# Designing a minibinder against a lactose phosphotransferase system repressor

The target, a lactose phosphotransferase system repressor from Bacilli: MQRAERQRQLLQELARRRQMSVADVMAALAISRDTARRDIVTVTERGLAQRIHGGLQVLNFGVAIPSYQDRLHQLTAVKTALAEKALPLIKANQYVFIDVSTTLLKLTQLLKVHCTVYTHSLDNAISLATNPAVTLQLLGGELNQSNRFMSGAAALTALKPVYFDQTIIGAAAVNVQGVFYQDAGDAAVKRQALSQTGSGILVCEHRKFGQTARFCGGQLAQLQVVITDEPLTTIERAWFATTTKFIYLTED

The starting binder, 86 residues long: SDQELLMTALMQQIILKYFKKNGLTNSDLFSVMLIYFYLWIMDVEEENGELEFESEEEMKEFLKEEFEKFMAEKKDYFFSGGFLNQ

Predicted starting complex, target first:
Amino acid sequence: MQRAERQRQLLQELARRRQMSVADVMAALAISRDTARRDIVTVTERGLAQRIHGGLQVLNFGVAIPSYQDRLHQLTAVKTALAEKALPLIKANQYVFIDVSTTLLKLTQLLKVHCTVYTHSLDNAISLATNPAVTLQLLGGELNQSNRFMSGAAALTALKPVYFDQTIIGAAAVNVQGVFYQDAGDAAVKRQALSQTGSGILVCEHRKFGQTARFCGGQLAQLQVVITDEPLTTIERAWFATTTKFIYLTED
Amino acid sequence: SDQELLMTALMQQIILKYFKKNGLTNSDLFSVMLIYFYLWIMDVEEENGELEFESEEEMKEFLKEEFEKFMAEKKDYFFSGGFLNQ
Repeated sequence: MQRAERQRQLLQELARRRQMSVADVMAALAISRDTARRDIVTVTERGLAQRIHGGLQVLNFGVAIPSYQDRLHQLTAVKTALAEKALPLIKANQYVFIDVSTTLLKLTQLLKVHCTVYTHSLDNAISLATNPAVTLQLLGGELNQSNRFMSGAAALTALKPVYFDQTIIGAAAVNVQGVFYQDAGDAAVKRQALSQTGSGILVCEHRKFGQTARFCGGQLAQLQVVITDEPLTTIERAWFATTTKFIYLTED
Repeated sequence: SDQELLMTALMQQIILKYFKKNGLTNSDLFSVMLIYFYLWIMDVEEENGELEFESEEEMKEFLKEEFEKFMAEKKDYFFSGGFLNQ
């Protein structure tokens, strides 16, 4: 196999796998250890990958939290399954706040019970606009065009007179200090909705746990239910009140 | 070579500018896009012969043009589930 074609195959495999050991390179390309080491050096010195202990990985451009648009395209099956776990928590005739989240967008698409939904999400509003069961209240204010949510003083003022039976939020990051988000205006809306509810519900993928972001939108003590795809570790579980209910896609 | 390192650096700059313009921040998406864009340029070189540039600016303008073609063809892979479903 020519060097150029071998290096093309290495790059294709690395793009798929994100990270490869020397042994992974040897097996994938059917080459010797010495040849694999030389190929790793070549692609990393070209600035296409980076060395790690015992192999290589795709370049890491620092800590990045996916934009809303990126999240729309990720893990659709998991998002649908999480939304299905949240759906029974919404009861007829309730007032519910539903957060801007690509996972919670799936929830709005599944709603069939008669309820009133408050949201600052443009896409939640579009989804619910044609739903005959739901009375929709789209918060006013300023549109964040990149992440497609409303925020600002008008949005917060509209929330003030409302008590929510359920406040359902997503997360950019979850840790012992709370639930965190990328945008201050977004975090402020969630913070107010959580201060005015009988039940706080967090729905997010487990990969958000142990992460951090700039703006806190809620404290873990405000959460009565947590819905996630994998069981929490013993350490992570200890961050929450003993009364918090956990719902998983898989059982531990 | 020096030309390969310059080309790869310019490709990174072009992708970063695209990310900033479109509000994209995903590091894995950036890294995979860089790899696939590099493979795209390898295909162009294989089809059209060795690429030679008189200046850094000439190389940059070529890469900008090729990135637009690359994204026109590959956009659905990155944003319509292909990247996300692997």

All structures and binding changes described here were computed by a prediction model, not measured.

The site centred on a largely nonpolar patch of the target: L11, L14, A15, L48, V58, L59 and F61, bordered by R8, R18 and R46. The binder's helix 2 lay across this patch, while its helix 1 reached target R46 and G47. All mutations were in the binder, each set made on the current lead, the best design up to that point.

## 1. Positions 22, 27 and 84

The N22->I + S27->G + L84->K variant showed much poorer predicted binding. Binder S27, in helix 2, had hydrogen-bonded to the backbone of target F61, whereas N22 and L84 had no stable contacts. Glycine lacks serine's hydroxyl and can loosen a helix, but the variant could not be placed reliably, so the cause stayed open.

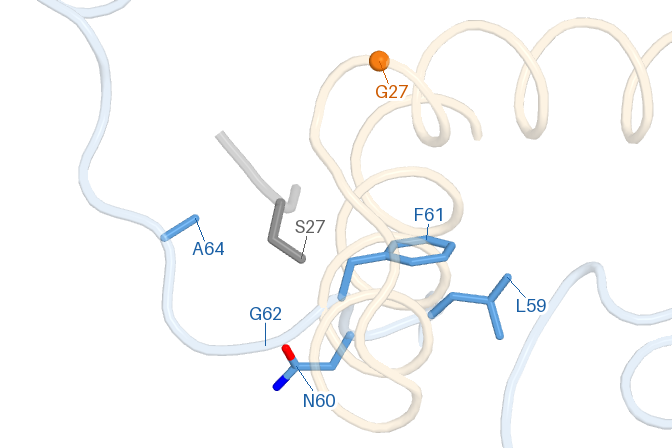
S27->G near target L59, N60 and F61, overlaid on the earlier pose, with the old side chain gray, the new one orange and target residues blue. Here and below, any dashes link polar atoms that lie close in one sampled model; the discussion ignores those that don't recur across predictions.

## 2. Positions 12, 42 and 79

As far as binding the target goes, Q12->L + M42->Q + F79->Y was predicted to be detrimental. Binder Q12, in helix 1, had hydrogen-bonded to the backbone of target G47, which a leucine side chain cannot do. Binder M42 had rested against target R8, and F79 lay outside the interface. With no dependable model of the complex, the lost amide was only a suspect.

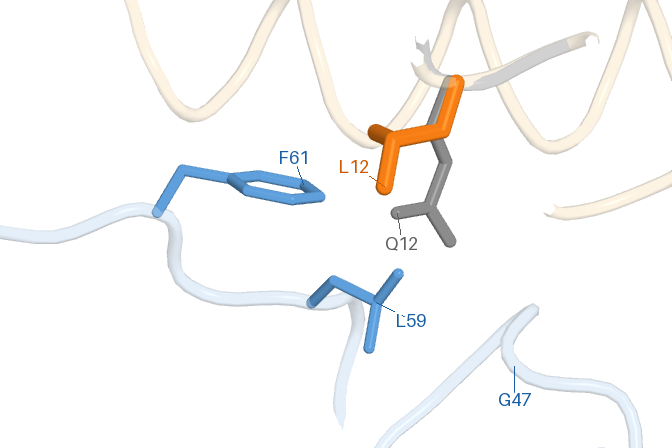
Q12->L near target G47, L59 and F61, overlaid on the earlier pose.

## 3. Positions 12, 30, 32 and 42

For Q12->N + F30->Y + V32->Y + M42->L, predicted binding was far lower. All had been interface residues: Q12 at target G47, F30 at F61, V32 at A15 and R18, and M42 at R8. Asparagine may have been too short, or tyrosine too bulky for valine's place, but the pose was too uncertain to tell.

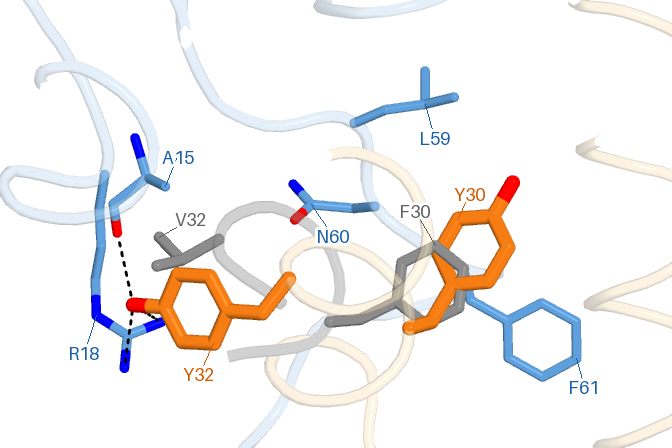
V32->Y and F30->Y near target A15, R18, L59 and F61.

## 4. Positions 2, 5 and 31

The D2->E + L5->K + S31->G variant showed much better predicted binding. Binder S31, in helix 2, had leaned on target V58 and L59 and hydrogen-bonded to the L59 backbone. G31 made a backbone-to-backbone hydrogen bond with L59 instead. Position 2 stayed out of contact, and position 5 traded packing against target R46 for a graze of E45.

The pose shifted, bringing binder Q12, F30 and L34 against target L59, at the cost of the T8 contact with target G47, the S27 bond to F61 and the M42 contact with R8. Removing a side chain plausibly let the helix settle closer, although glycine was not tested alone. This variant became the current lead.

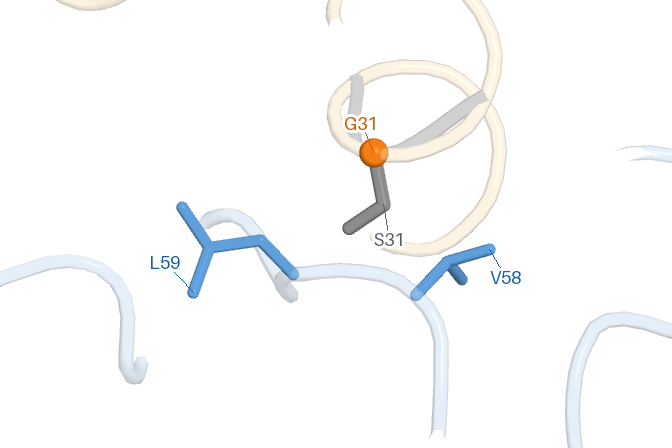
S31->G beside target V58 and L59.

## 5. Positions 2, 43 and 56

Predicted binding was essentially unaffected by E2->D + D43->N + E56->D, and the lead was kept. Binder D43 had formed a salt bridge with target R8; in a shifted pose, N43 hydrogen-bonded to it instead. A neutral polar partner apparently sufficed here. Positions 2 and 56 had no lasting contacts before or after.

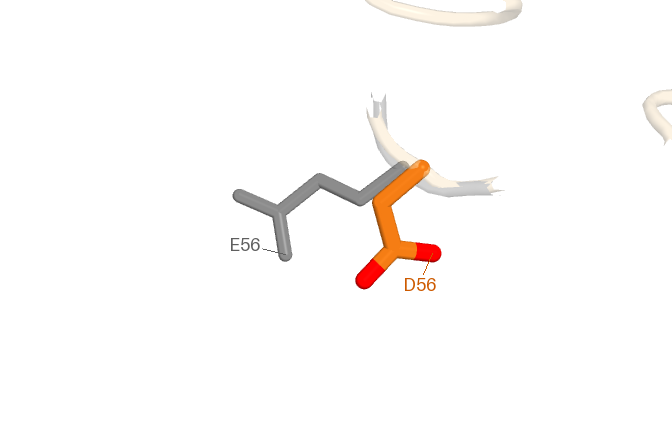
E56->D, with no target residue close enough to be drawn.

## 6. Positions 6, 13 and 56

For L6->V + Q13->E + E56->T, predicted binding was about steady. The pose moved, but neither the helix 1 positions, 6 and 13, nor position 56 in helix 3 engaged the target consistently in either design, which probably explained the tolerance.

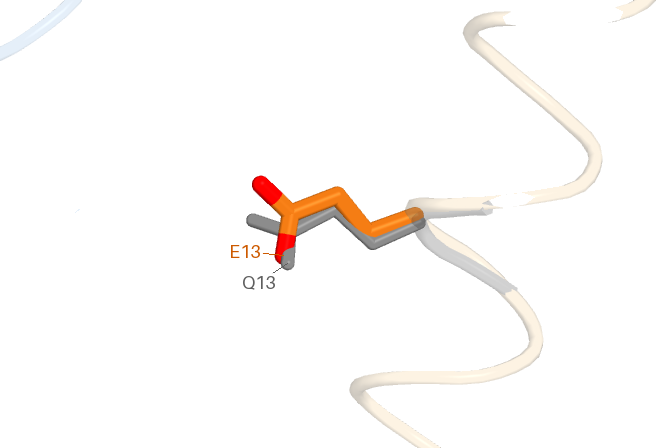
Q13->E, with no target residue within drawing range.

## 7. Positions 2, 13, 16 and 31

The E2->D + Q13->K + L16->A + G31->S variant showed much poorer predicted binding. Serine regained its contacts with target V58 and L59, and the pose shifted so that binder Q12 and F30 lost L59, partly undoing variant 4. Binder A16 still met target F61, as leucine had, while positions 2 and 13 stayed clear. The reversal strengthened the case for glycine at 31 without isolating it.

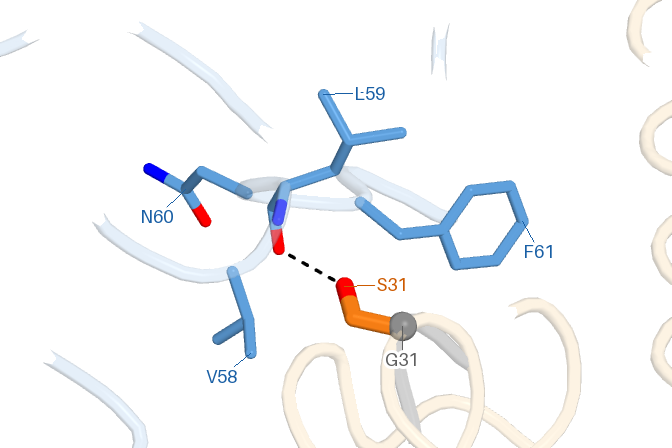
G31->S beside target V58, L59, N60 and F61.

## 8. Positions 4, 5 and 56

As far as predicted binding goes, E4->D + K5->Y + E56->D was roughly neutral. Binder D4 kept the salt bridge to target R46 but lost glutamate's packing there. In a shifted pose, binder Y5 lay against target R71 and L75 and hydrogen-bonded to R71 and Q74, while D56 bonded to target Y68. These added contacts brought no clear gain, and the lead stayed.

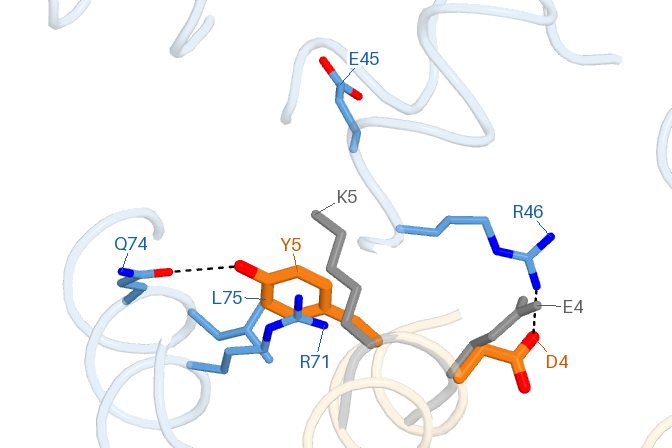
K5->Y and E4->D near target R46, R71, Q74 and L75.

## 9. Positions 4, 12, 17 and 64

For E4->P + Q12->M + K17->R + K64->E, predicted binding was lower. Proline gave up the salt bridge and packing with target R46. Binder M12 still touched target G47 but lost the hydrogen bond and the L59 contact. Positions 17 and 64 remained unengaged. As the pose moved, binder F30 left target F61 and L34 left L59, suggesting that weaker polar anchoring of helix 1 had unsettled helix 2.

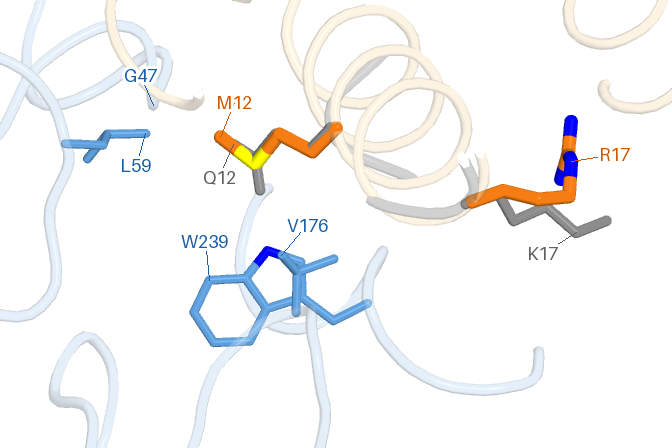
Q12->M and K17->R, with target G47, L59, V176 and W239.

## 10. Positions 10, 30, 38 and 46

The L10->Y + F30->V + Y38->F + E46->P variant showed poorer predicted binding. Binder F30 had spanned target L59 and F61, but the smaller valine reached only F61. F38 preserved tyrosine's contacts with target L11 and L48, P46 lost a faint contact with target R8, and position 10 made none. The pose shifted, and binder Q12 lost target L59 while F19 lost F61. Thinner nonpolar coverage or a helix disturbed by proline could have been responsible.

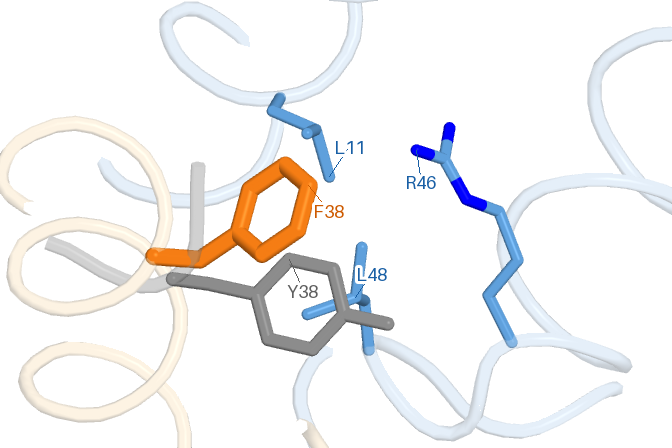
Y38->F beside target L11, R46 and L48.

## 11. Positions 20, 31 and 56

The set K20->F + G31->F + E56->S was predicted to be strongly detrimental, and yielded no trustworthy pose. Only G31 had been in steady contact, its backbone bonded to that of target L59. A phenyl ring probably could not fit at so close an approach, in keeping with the serine results.

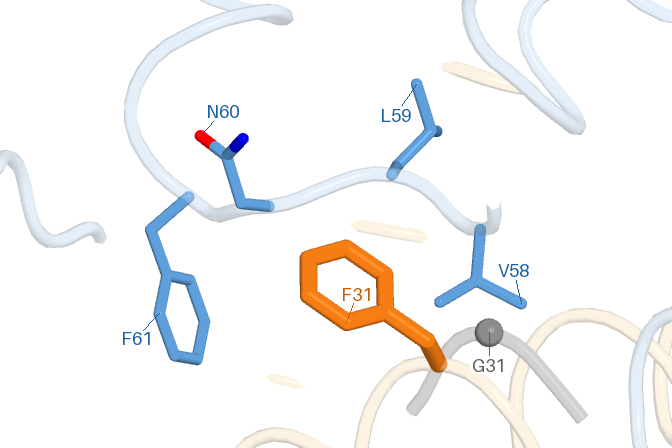
G31->F beside target V58, L59, N60 and F61.

## 12. Positions 4, 19 and 35

For E4->A + F19->I + I35->Y, predicted binding was far lower. Binder E4 had paired with target R46, F19 had rested on F61, and I35 had nestled among L11, L14 and A15. Tyrosine may have overfilled that aliphatic patch, but the complex was not modelled convincingly, and any of the mutations could have contributed.

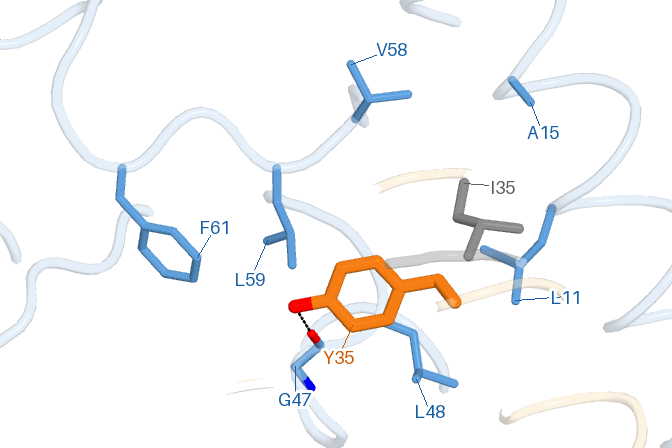
I35->Y near target L11, A15, L48 and V58.

## 13. Positions 16, 20, 29 and 66

The L16->A + K20->R + L29->M + E66->Q variant showed better predicted binding. Binder K20, in helix 1, had had no regular partner. R20 hydrogen-bonded to target H206 and its backbone, lay against F209 and formed a salt bridge with E236. Arginine's broad, charged guanidinium group suits such a mix of partners, making it a plausible, though unproven, source of the gain.

Binder A16 retained the contact with target F61, so alanine here was unlikely to explain variant 7 alone. Positions 29 and 66 stayed off the interface. This variant became the current lead.

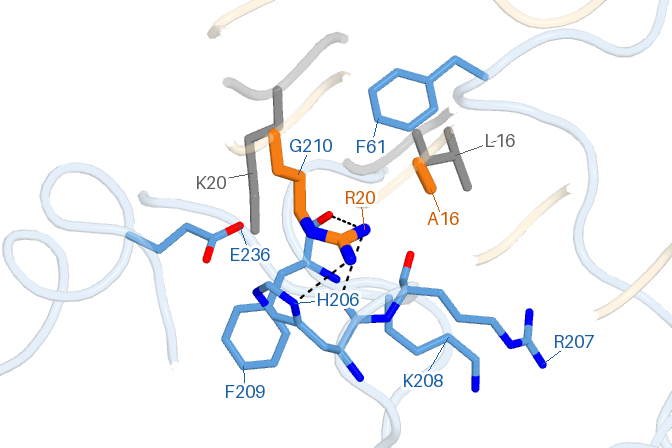
K20->R and L16->A near target F61, H206, F209 and E236.

## 14. Positions 34, 43, 46 and 56

As far as binding goes, L34->M + D43->T + E46->D + E56->M was predicted to be very detrimental. In the new lead, binder L34 covered target L48 and L59, and D43 and E46 both formed salt bridges with target R8. Binder E56 now lay against target L75 and A77 and hydrogen-bonded to the T76 and A77 backbone, which methionine's side chain cannot do. Lacking a reliable pose, the variant could not show which change mattered.

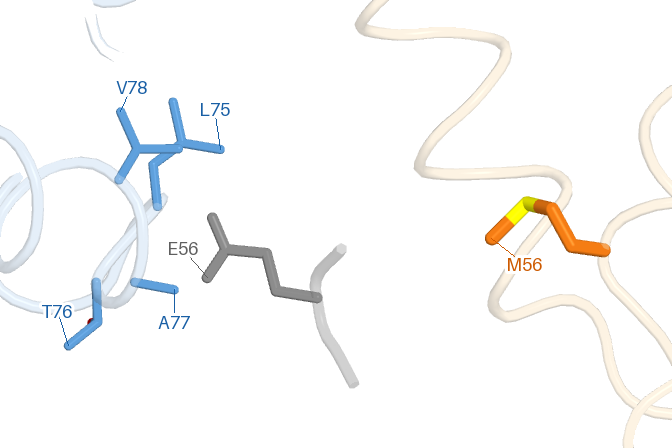
E56->M near target L75, T76, A77 and V78, overlaid on the earlier pose.

## 15. Positions 21, 28 and 50

For K21->E + D28->E + E50->P, predicted binding held about steady, leaving the lead in place. Binder E28 kept aspartate's salt bridge to target R18 and added packing against R18 and V58. Position 21 lost a glancing contact with target T233, and loop position 50 made none. The pose shifted, separating binder L10 from target L75, Q13 from R207 and K17 from E230, so those contacts may have been dispensable or offset.

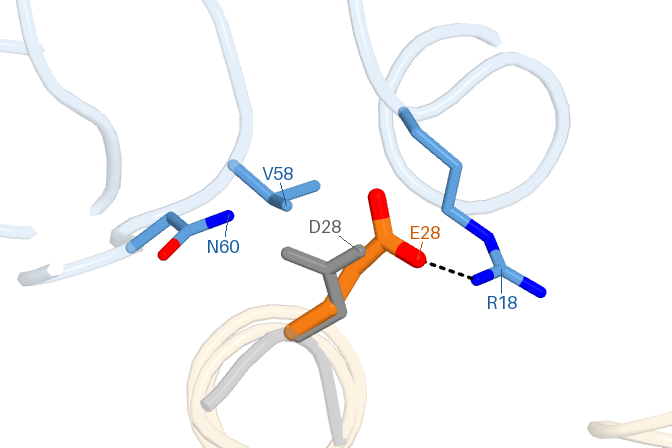
D28->E beside target R18, V58 and N60.

## 16. Positions 21, 46 and 64

The K21->E + E46->D + K64->E variant showed much poorer predicted binding and no credible pose. K21->E had just been tolerated, which directed suspicion to the others. A shorter aspartate at binder 46 may have missed target R8, and glutamate at 64 may have been repelled by target E230, which lysine had brushed. Both mutations had appeared in earlier unfavorable variants, but never alone.

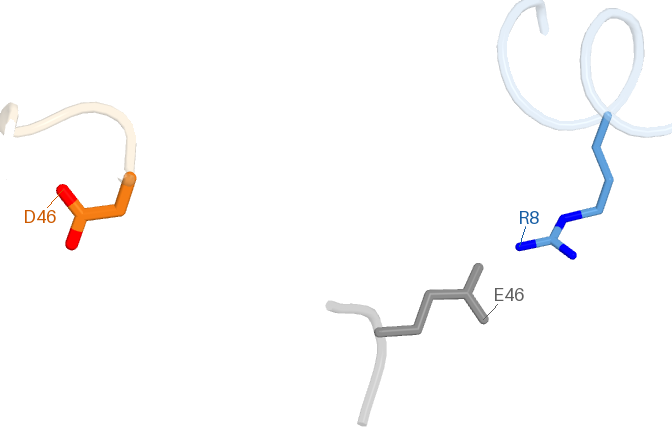
E46->D beside target R8, overlaid on the earlier pose.

## 17. Positions 5, 12 and 64

In the prediction, K5->E + Q12->T + K64->S was detrimental to binding. Threonine lost glutamine's hydrogen bond to target G47 and its contact with L59, presumably for lack of reach. Positions 5 and 64 lost marginal contacts with target E45 and E230. Further along helix 1, binder L10 and Q13 disengaged and R20 lost a hydrogen bond to target H206.

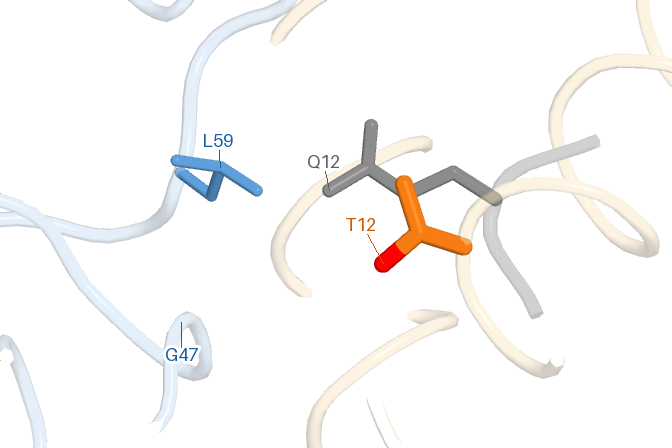
Q12->T beside target G47 and L59.

## 18. Positions 4, 9, 13 and 86

For E4->N + A9->E + Q13->S + Q86->M, predicted binding was roughly unchanged. Binder N4 only grazed target R46, S13 lost R207, and E9 found no partner, while the terminal M86 settled against target R16. Binder R20 also lost its salt bridge to target E236 and some of its hold on H206. Either the methionine compensated, or these peripheral contacts mattered less than they appeared to.

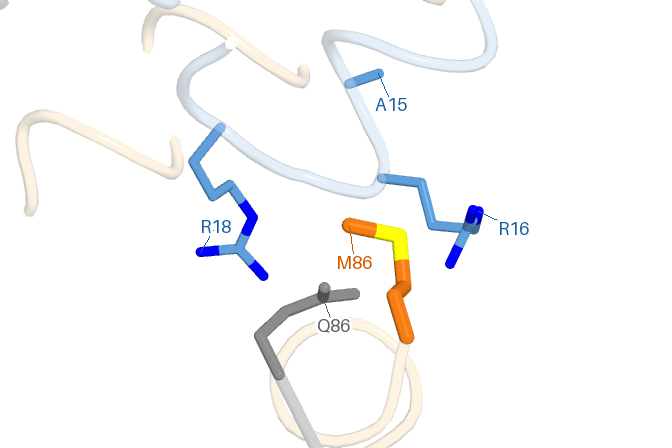
Q86->M near target A15, R16 and R18.

## What this target wants from a binder

The best design overall was variant 13, with much better predicted binding than the start and a confidently modelled interface. It carried D2->E + L5->K + S31->G together with L16->A + K20->R + L29->M + E66->Q.

Its sequence: SEQEKLMTALMQQIIAKYFRKNGLTNSDMFGVMLIYFYLWIMDVEEENGELEFESEEEMKEFLKEQFEKFMAEKKDYFFSGGFLNQ

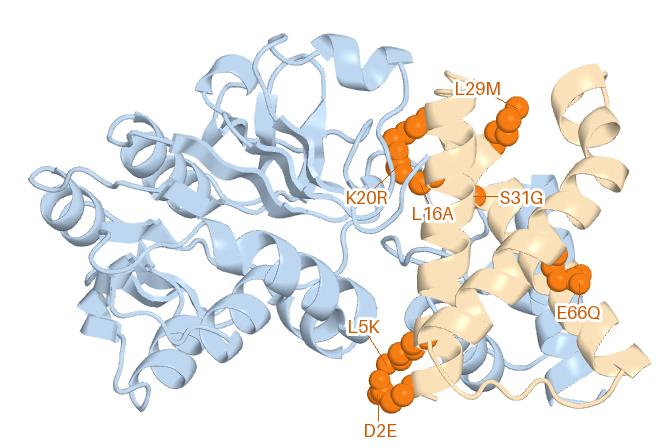
The final complex, with the target pale blue, the binder pale orange and side chains that differ from the start as orange spheres.

The predictions favored glycine at binder 31, backbone to backbone with target L59, surrounded by well-fitted nonpolar side chains: F19 and F30 at target F61, L34 at L48 and L59, and V32, I35, Y38 and L39 over the L11 and A15 patch. They also favored glutamine at binder 12, long enough to bond to target G47 while touching L59; every variant replacing it fared worse.

Around the rim, the favored design paired acids with target arginines: binder E4 with R46, D28 with R18, and D43 and E46 with R8. Variants with asparagine at 4 or 43, or glutamate at 28, were tolerated. Binder R20 reached target H206 and E236, and E56 bonded to the T76 and A77 backbone, though neither was shown to be essential.

Because mutations always came in groups, the cautions remain inferences. The predictions argued against a side chain at 31, tyrosine at 32 or 35, valine at 30, replacing Q12 or E46, and a negative charge at 64.